# Reshaping a nanobody interface against a ubiquitin-like domain

The target was a ubiquitin-like domain-containing protein from Strongyloidea.

Target sequence: MVHELFFEIVREKQHVFCDAKDTAPVLELKRIVEGVLKIPVTDQVLVRLLDDSTTNFQPLDDKKTLAESGFTVNNAKAQTPAMVALMLRGESTPIIDELSTPPPVPDAMRNEAHSQE

Starting nanobody, numbered sequentially along the chain: QVQLVESGGGSVQAGGSLRLSCAASGSTSSIKIMGWFRQAPGKEREGVAALLVAANKPYYADSVKGRFTVSLDNAKNTVYLQMNSLKPEDTALYYCAAISRFIGLYNDPKDYDYWGQGTQVTVSA

In silico complex, binder last:
Amino acid sequence: MVHELFFEIVREKQHVFCDAKDTAPVLELKRIVEGVLKIPVTDQVLVRLLDDSTTNFQPLDDKKTLAESGFTVNNAKAQTPAMVALMLRGESTPIIDELSTPPPVPDAMRNEAHSQE
Amino acid sequence: QVQLVESGGGSVQAGGSLRLSCAASGSTSSIKIMGWFRQAPGKEREGVAALLVAANKPYYADSVKGRFTVSLDNAKNTVYLQMNSLKPEDTALYYCAAISRFIGLYNDPKDYDYWGQGTQVTVSA
Repeated sequence: MVHELFFEIVREKQHVFCDAKDTAPVLELKRIVEGVLKIPVTDQVLVRLLDDSTTNFQPLDDKKTLAESGFTVNNAKAQTPAMVALMLRGESTPIIDELSTPPPVPDAMRNEAHSQE
Repeated sequence: QVQLVESGGGSVQAGGSLRLSCAASGSTSSIKIMGWFRQAPGKEREGVAALLVAANKPYYADSVKGRFTVSLDNAKNTVYLQMNSLKPEDTALYYCAAISRFIGLYNDPKDYDYWGQGTQVTVSA
């Protein structure tokens, strides 16, 4: 069975959302990024973010499928997309301005609280 | 087909608050991203905030971060933009927009499939 996987690809302040079949190569994500951000595939380096930091990441191999790269329906959901960072050729670590977004504070907890949804 | 209707615009003094609503109807289960855009006279339409609907995950332009909050009421198929600490430079026609494909850049108007007609926000000094 072919599964749809969901990704959030981040660089600096940019967040590219996409989905792809688990049978598609990692290169497919680069082509989507090229279409959205106009960055040539040859300048792109994609890495999987393994936690909330920019220091714990795993390079992705263009020729492997997304499934072979460890993405599954359980870790790449629309509700919680798999986090991938876009680096440019020659960079050594991801550059992400807002890797973690604070959760909304429920109204009952503060006067300036925002709805959590 | 998705239809979007904004409401809640108006006039307020600087420092005041407004809450905009964007009611969605039609094929609302197909909506993946909801966005708020604004356009001041003589300027280009710019992204203000967005919500990745399934994750309930918000994104904000730097100019509004900390002042504006986007939220979702699933029961009403309505997205809100709470605007606090308003400034004269926030004066604009505000648009709600939606993407029904899980693809795109949250602040690029070209990626949005559906648009409301806009609601005016005017902030006086």

The structures here were computed rather than measured, so every effect on binding is a prediction too.

## The CDR loops and the target's strands

The first candidate combined A54G and G104L. The binder's Ala54 had rested on target Ala78 and Gln79, while Gly104 shared a backbone hydrogen bond with target Phe17. For this pair, the model expected binding to fall. No reliable pose emerged, leaving the cause unclear.

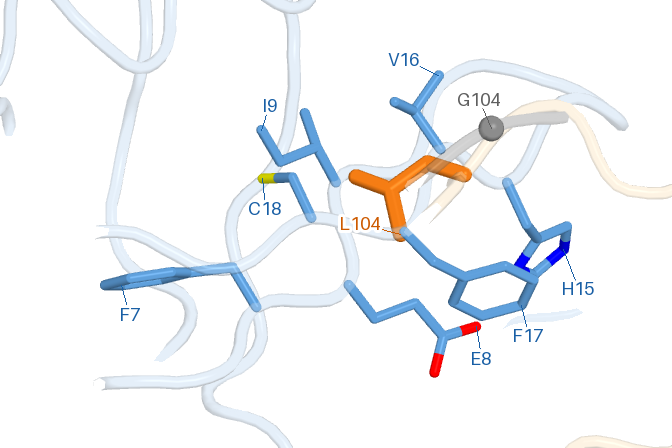
G104L near target Val16 and Phe17, overlaid on the parent's pose, with the old side chain gray, the new one orange and the target blue. Dashes in these pictures mark polar contacts in a single prediction; the text goes by what most predictions agree on, which may be fewer bonds.

L105Q changed a CDR3 leucine that touched target Val16, Val36 and Leu37. With it in place, the binder was predicted to outbind the parent sequence, and the mutation was kept. In a shifted pose, Gln105 retained the helix residues Val36 and Leu37 but left Val16. Those contacts did not explain the gain.

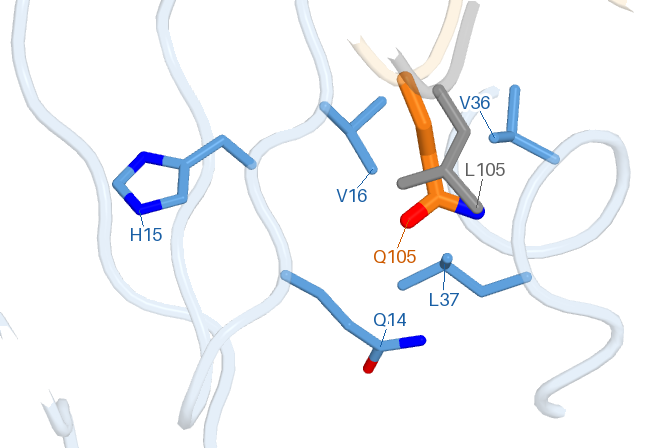
L105Q beside target Val16, Val36 and Leu37.

F102Y added a hydroxyl to Phe102, which lay against target Phe6, Phe17 and Cys18 and shared a backbone hydrogen bond with Asp19. In its presence, modeled binding appeared about the same, so the parent sequence stayed. Tyr102 added packing on Asp19, but the pose moved and binder Ala54 lost target Gln79, perhaps an even trade.

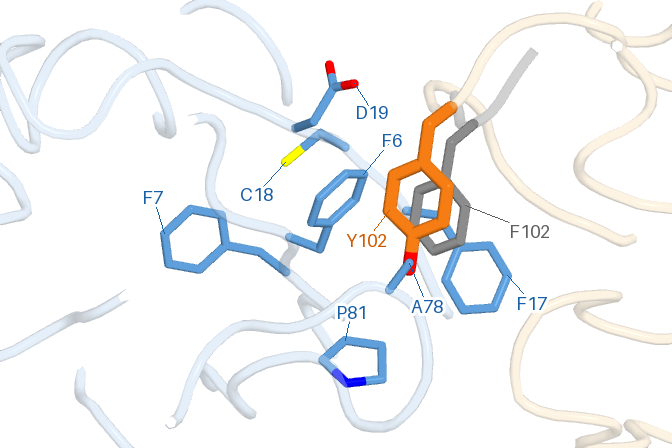
F102Y among target Phe6, Phe17, Cys18 and Asp19.

## CDR3 between helix and sheet

Next came I103F with D111Y. Ile103 had only grazed target Phe17, Cys18 and Ile32, and Asp111 had no lasting contact. In this variant, predicted recognition was greatly improved, and it became the parent sequence. As the pose adjusted, Phe103 settled on target Cys18, Ile32 and Val36, and Tyr111 also reached Val36. The rings probably covered this hydrophobic patch better, though neither could be credited alone. The gain came despite binder Lys110 approaching the similarly charged target Lys38.

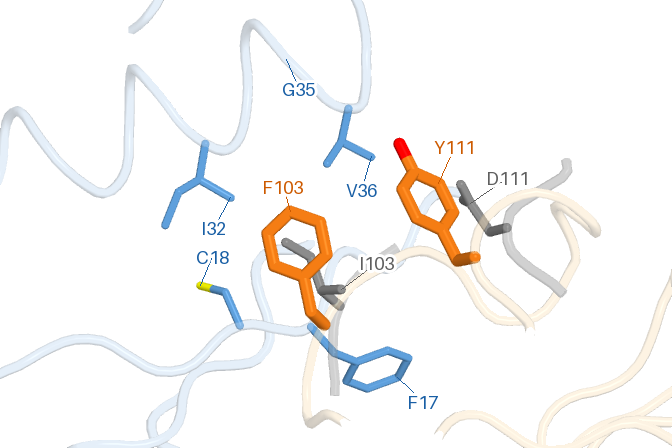
I103F and D111Y near target Cys18, Ile32 and Val36.

F102Y then returned on this new background, where Phe102 also touched target Ala78 and Pro81. Computed binding went up, and the mutation was carried forward. Tyr102 packed against target Phe6, Phe7, Phe17, Cys18 and Asp19, giving up the Asp19 backbone hydrogen bond and forming one to the backbone of Phe7. The preceding mutations may have positioned the hydroxyl to find a partner, which would explain why one substitution fared differently in two settings.

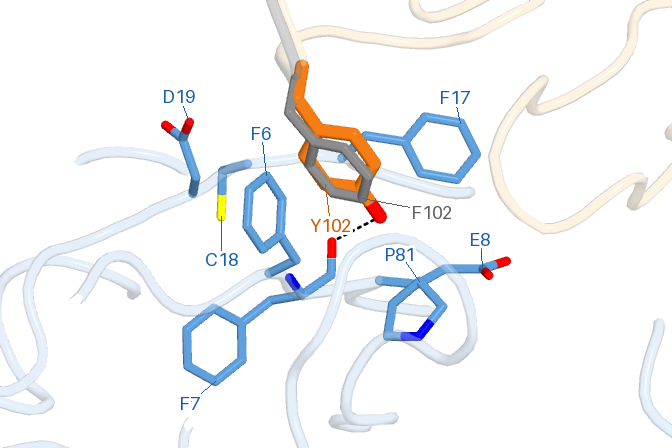
F102Y beside target Phe6, Phe7, Phe17 and Asp19.

## CDR2 and the contacts around target Val36

A55L enlarged a CDR2 alanine that sat against target Gln79. The model expected binding to fall sharply, and it could not place the binder with confidence. There may have been too little room for leucine beside this target loop.

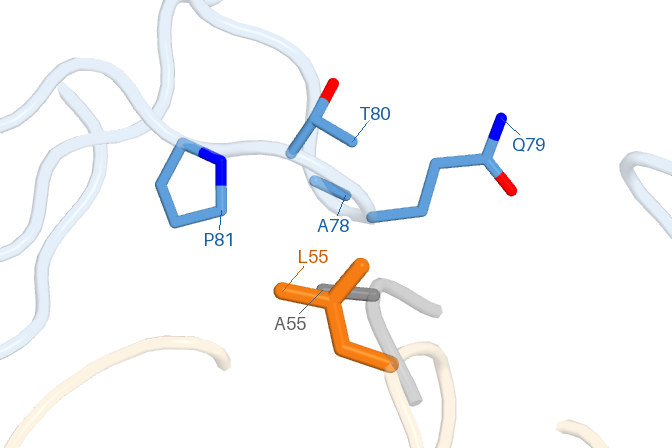
A55L by target Ala78, Gln79 and Pro81.

G104S and Q105E altered the glycine bonded to the backbone of target Phe17 and the glutamine touching target Val36. With both in place, the binder was predicted to badly underperform the parent sequence. No dependable pose was found. Serine might have crowded the backbone pairing, or glutamate's charge might have suited the hydrophobic helix poorly.

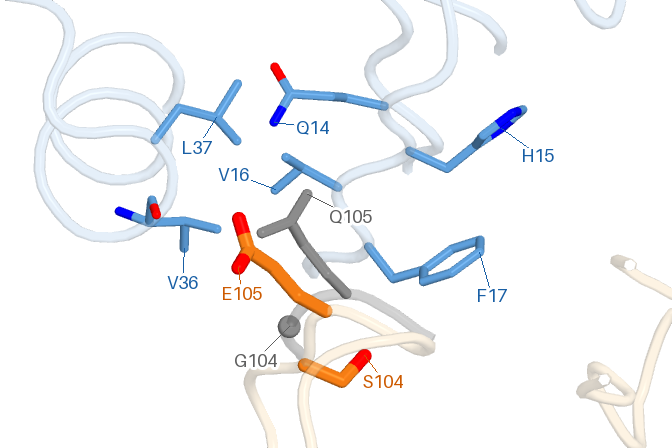
G104S and Q105E overlaid on the parent's pose, near target Phe17, Val36 and Leu37.

Y111V replaced the ring lying on target Val36. With valine present, modeled binding appeared greatly diminished. Val111 made no steady contact, probably for lack of reach, and in the shifted pose binder Tyr102 lost its hydrogen bond to target Phe7.

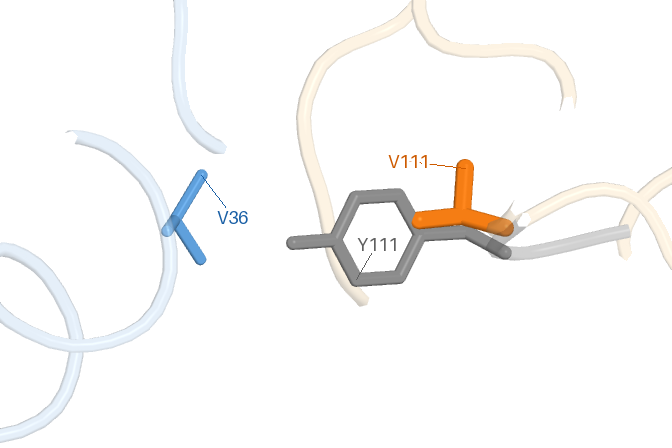
Y111V opposite target Val36.

L52W changed a CDR2 leucine that leaned on target Phe17. In this variant, predicted recognition was far poorer than in the parent sequence. Trp52 touched more of the target, adding Glu8 and Pro81, but the binder moved: Tyr102 lost its bond to target Phe7, and Gln105 left target Val36. The extra bulk seemed to buy local contact at the expense of CDR3.

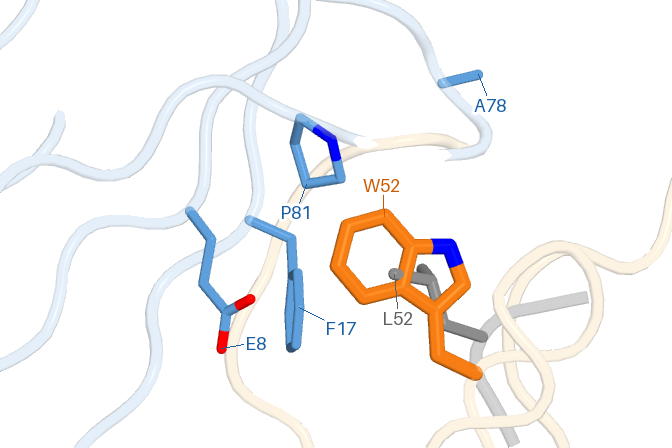
L52W among target Glu8, Phe17 and Pro81.

Y111L put leucine in place of the tyrosine on target Val36. Computed binding was far down against the parent sequence. Leu111 only brushed Val36, and binder Tyr102 lost both its bond to target Phe7 and its packing on Asp19. Hydrophobicity alone apparently could not replace the ring.

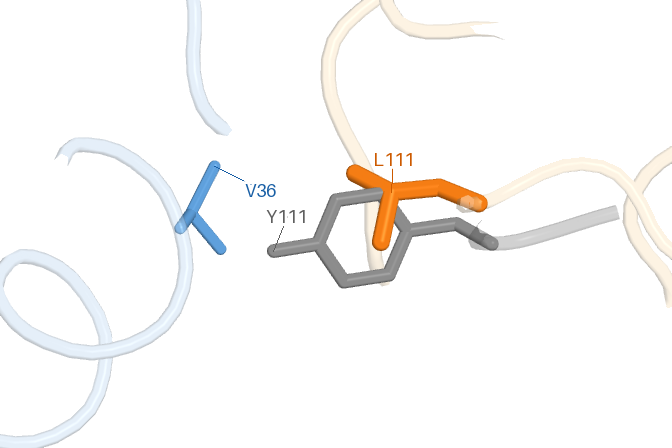
Y111L opposite target Val36.

## Around target Phe6 and Phe17

Y102V swapped out the tyrosine that spanned target Phe6, Phe7, Phe17, Cys18 and Asp19. The model expected binding to drop steeply and offered no trustworthy pose. A short, branched side chain presumably could not cover that surface, and it had no hydroxyl to offer Phe7.

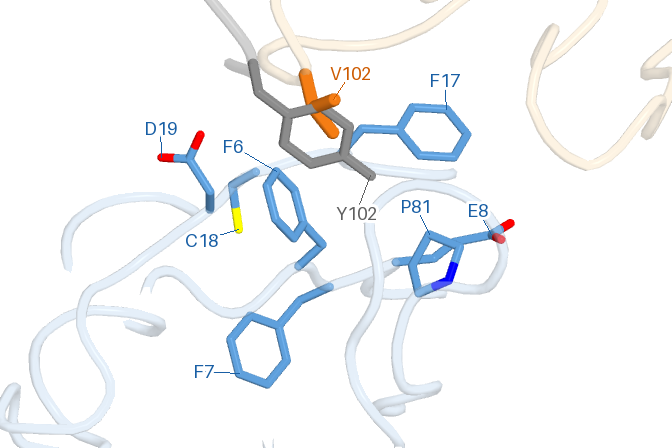
Y102V near target Phe6, Phe7 and Phe17.

Y102L exchanged the same tyrosine, with its broad packing and hydrogen bond, for leucine. This binder was predicted to underperform the parent sequence. Leu102 held only target Phe6 and Phe17, while the altered pose let binder Arg101 form a salt bridge with target Asp19. That partial compensation may be why the loss was milder than with valine.

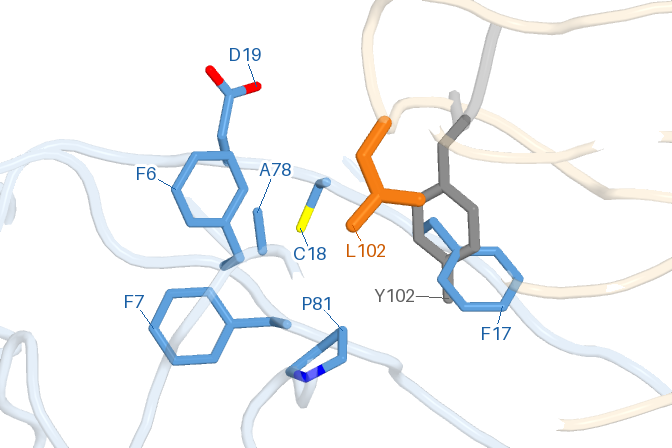
Y102L near target Phe6, Phe17 and Asp19.

L52M and Y59D came together in CDR2. Both original residues touched target Phe17, and Tyr59 also lay on target His15 and hydrogen-bonded to Glu8. In their presence, modeled binding appeared much weaker, and the pose was uncertain. Trading a ring for a negative charge near Glu8 was a plausible cause, but neither mutation was tested alone.

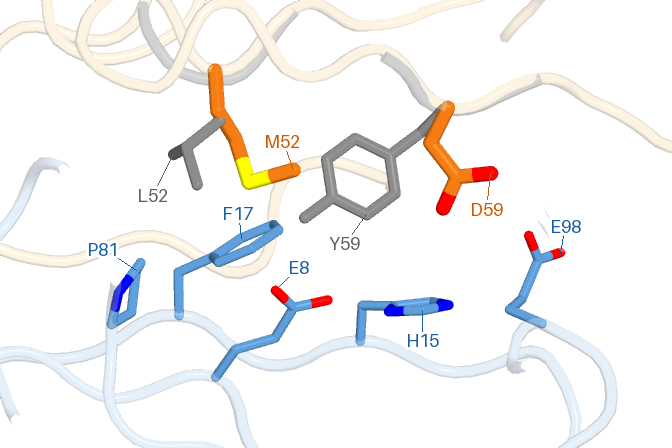
L52M and Y59D overlaid on the parent's pose, near target Glu8, His15 and Phe17.

## Across the target's helix and strands

Y111M gave a flexible side chain to the position where tyrosine met target Val36. In this variant, predicted recognition was far poorer. Met111 still reached Val36, but the pose shifted and binder Gln105 lost it. Simply touching Val36 seemed insufficient, suggesting that tyrosine's flat, rigid shape mattered.

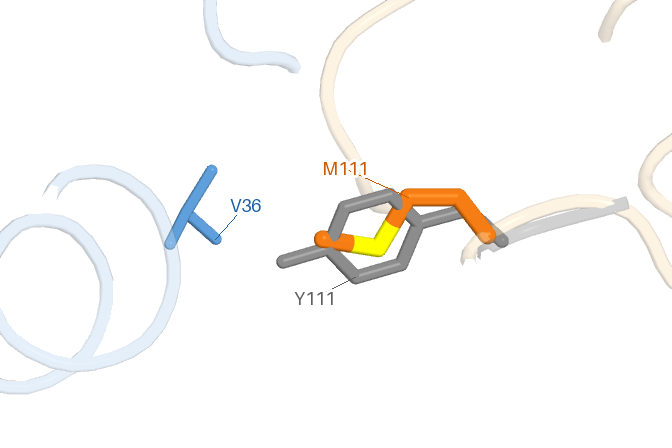
Y111M opposite target Val36.

K57N was paired with G104L. Lys57 had formed a salt bridge with target Glu8, and Gly104 had its backbone bond to target Phe17. For this pair, the model expected binding to fall a long way. No convincing pose emerged, so either the lost charge or crowding at position 104 could have been responsible.

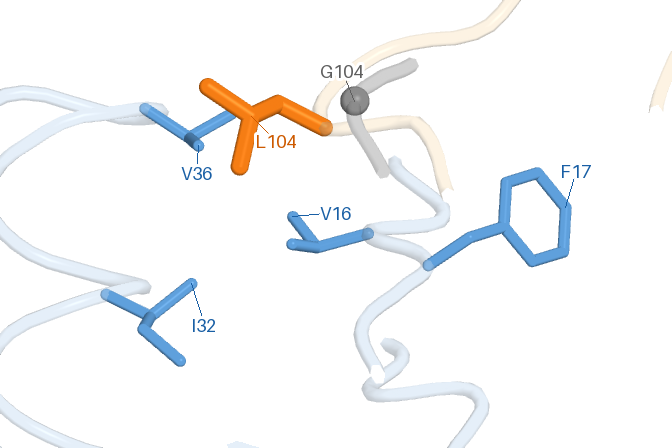
G104L overlaid on the parent's pose, near target Val16, Phe17, Ile32 and Val36.

L52R and Y111W changed the residues resting on target Phe17 and Val36, respectively. With both in place, the binder was predicted to trail the parent sequence by a wide margin. Both contacts survived, and Arg52 added a salt bridge to target Glu8. However, binder Tyr59 stopped packing on Glu8, Lys65 lost its salt bridge to target Glu98, and Tyr102 lost its bond to target Phe7. One or both larger side chains probably pushed the binder into a poorer fit.

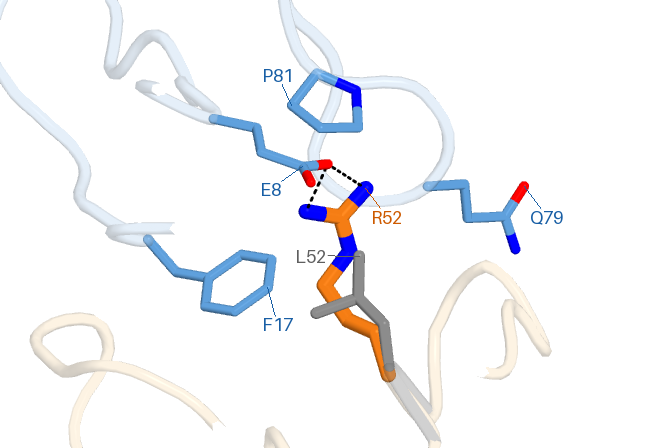
L52R near target Glu8, Phe17 and Pro81, with the parent laid onto the new pose.

Y102M substituted methionine for the tyrosine that covered target Phe6 and Phe17 and bonded to Phe7. Computed binding was down heavily against the parent sequence. Met102 touched target Phe6, Phe17 and Cys18 and regained the backbone bond with Asp19, but missed Phe7, while binder Gln105 slipped off target Val36. As with valine and leucine, the missing ring and hydroxyl were the likely cost.

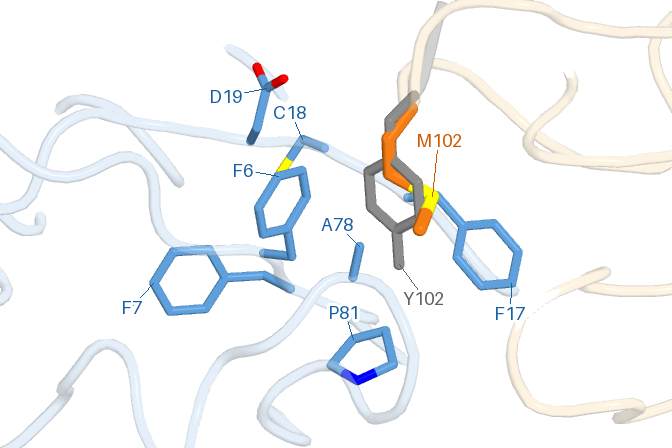
Y102M among target Phe6, Phe17, Cys18 and Asp19.

## The whole interface

The best design carried F102Y, I103F, L105Q and D111Y. It was predicted to bind far better than the starting nanobody, with a confidently modeled interface.

Final sequence: QVQLVESGGGSVQAGGSLRLSCAASGSTSSIKIMGWFRQAPGKEREGVAALLVAANKPYYADSVKGRFTVSLDNAKNTVYLQMNSLKPEDTALYYCAAISRYFGQYNDPKYYDYWGQGTQVTVSA

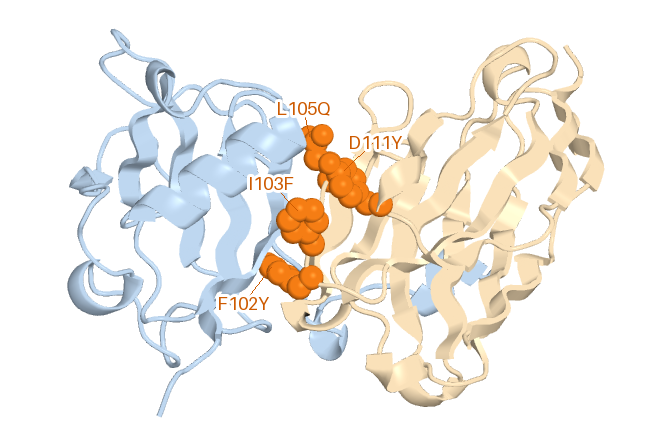
The final complex, with the target pale blue, the binder pale orange and the mutated side chains as orange spheres.

The predictions favored aromatic side chains in the binder's CDR3. Tyrosine did best at 102, covering the strands around target Phe6 and Phe17 and, once Phe103 and Tyr111 were present, bonding to the Phe7 backbone. Those two rings covered the target helix at Ile32 and Val36, where glutamine was also preferred to leucine at binder position 105.

The favored design also kept its original supports. Binder Gly104 paired with the backbone of target Phe17, and Ile33, Leu52 and Tyr59 packed on that same residue. The small Ala54 and Ala55 fitted against the target loop at Ala78 and Gln79. Binder Lys57, Asp62 and Lys65 supplied opposite charges for target Glu8, Lys13 and Glu98.

The models argued against nonaromatic residues at binder positions 102 and 111, and against extra bulk at 52 or 55. Replacing Gly104, Lys57 or Tyr59 also looked risky, though each was changed only alongside another mutation. Overall, the predictions favored new contacts that left CDR3 seated across both the strands and the helix.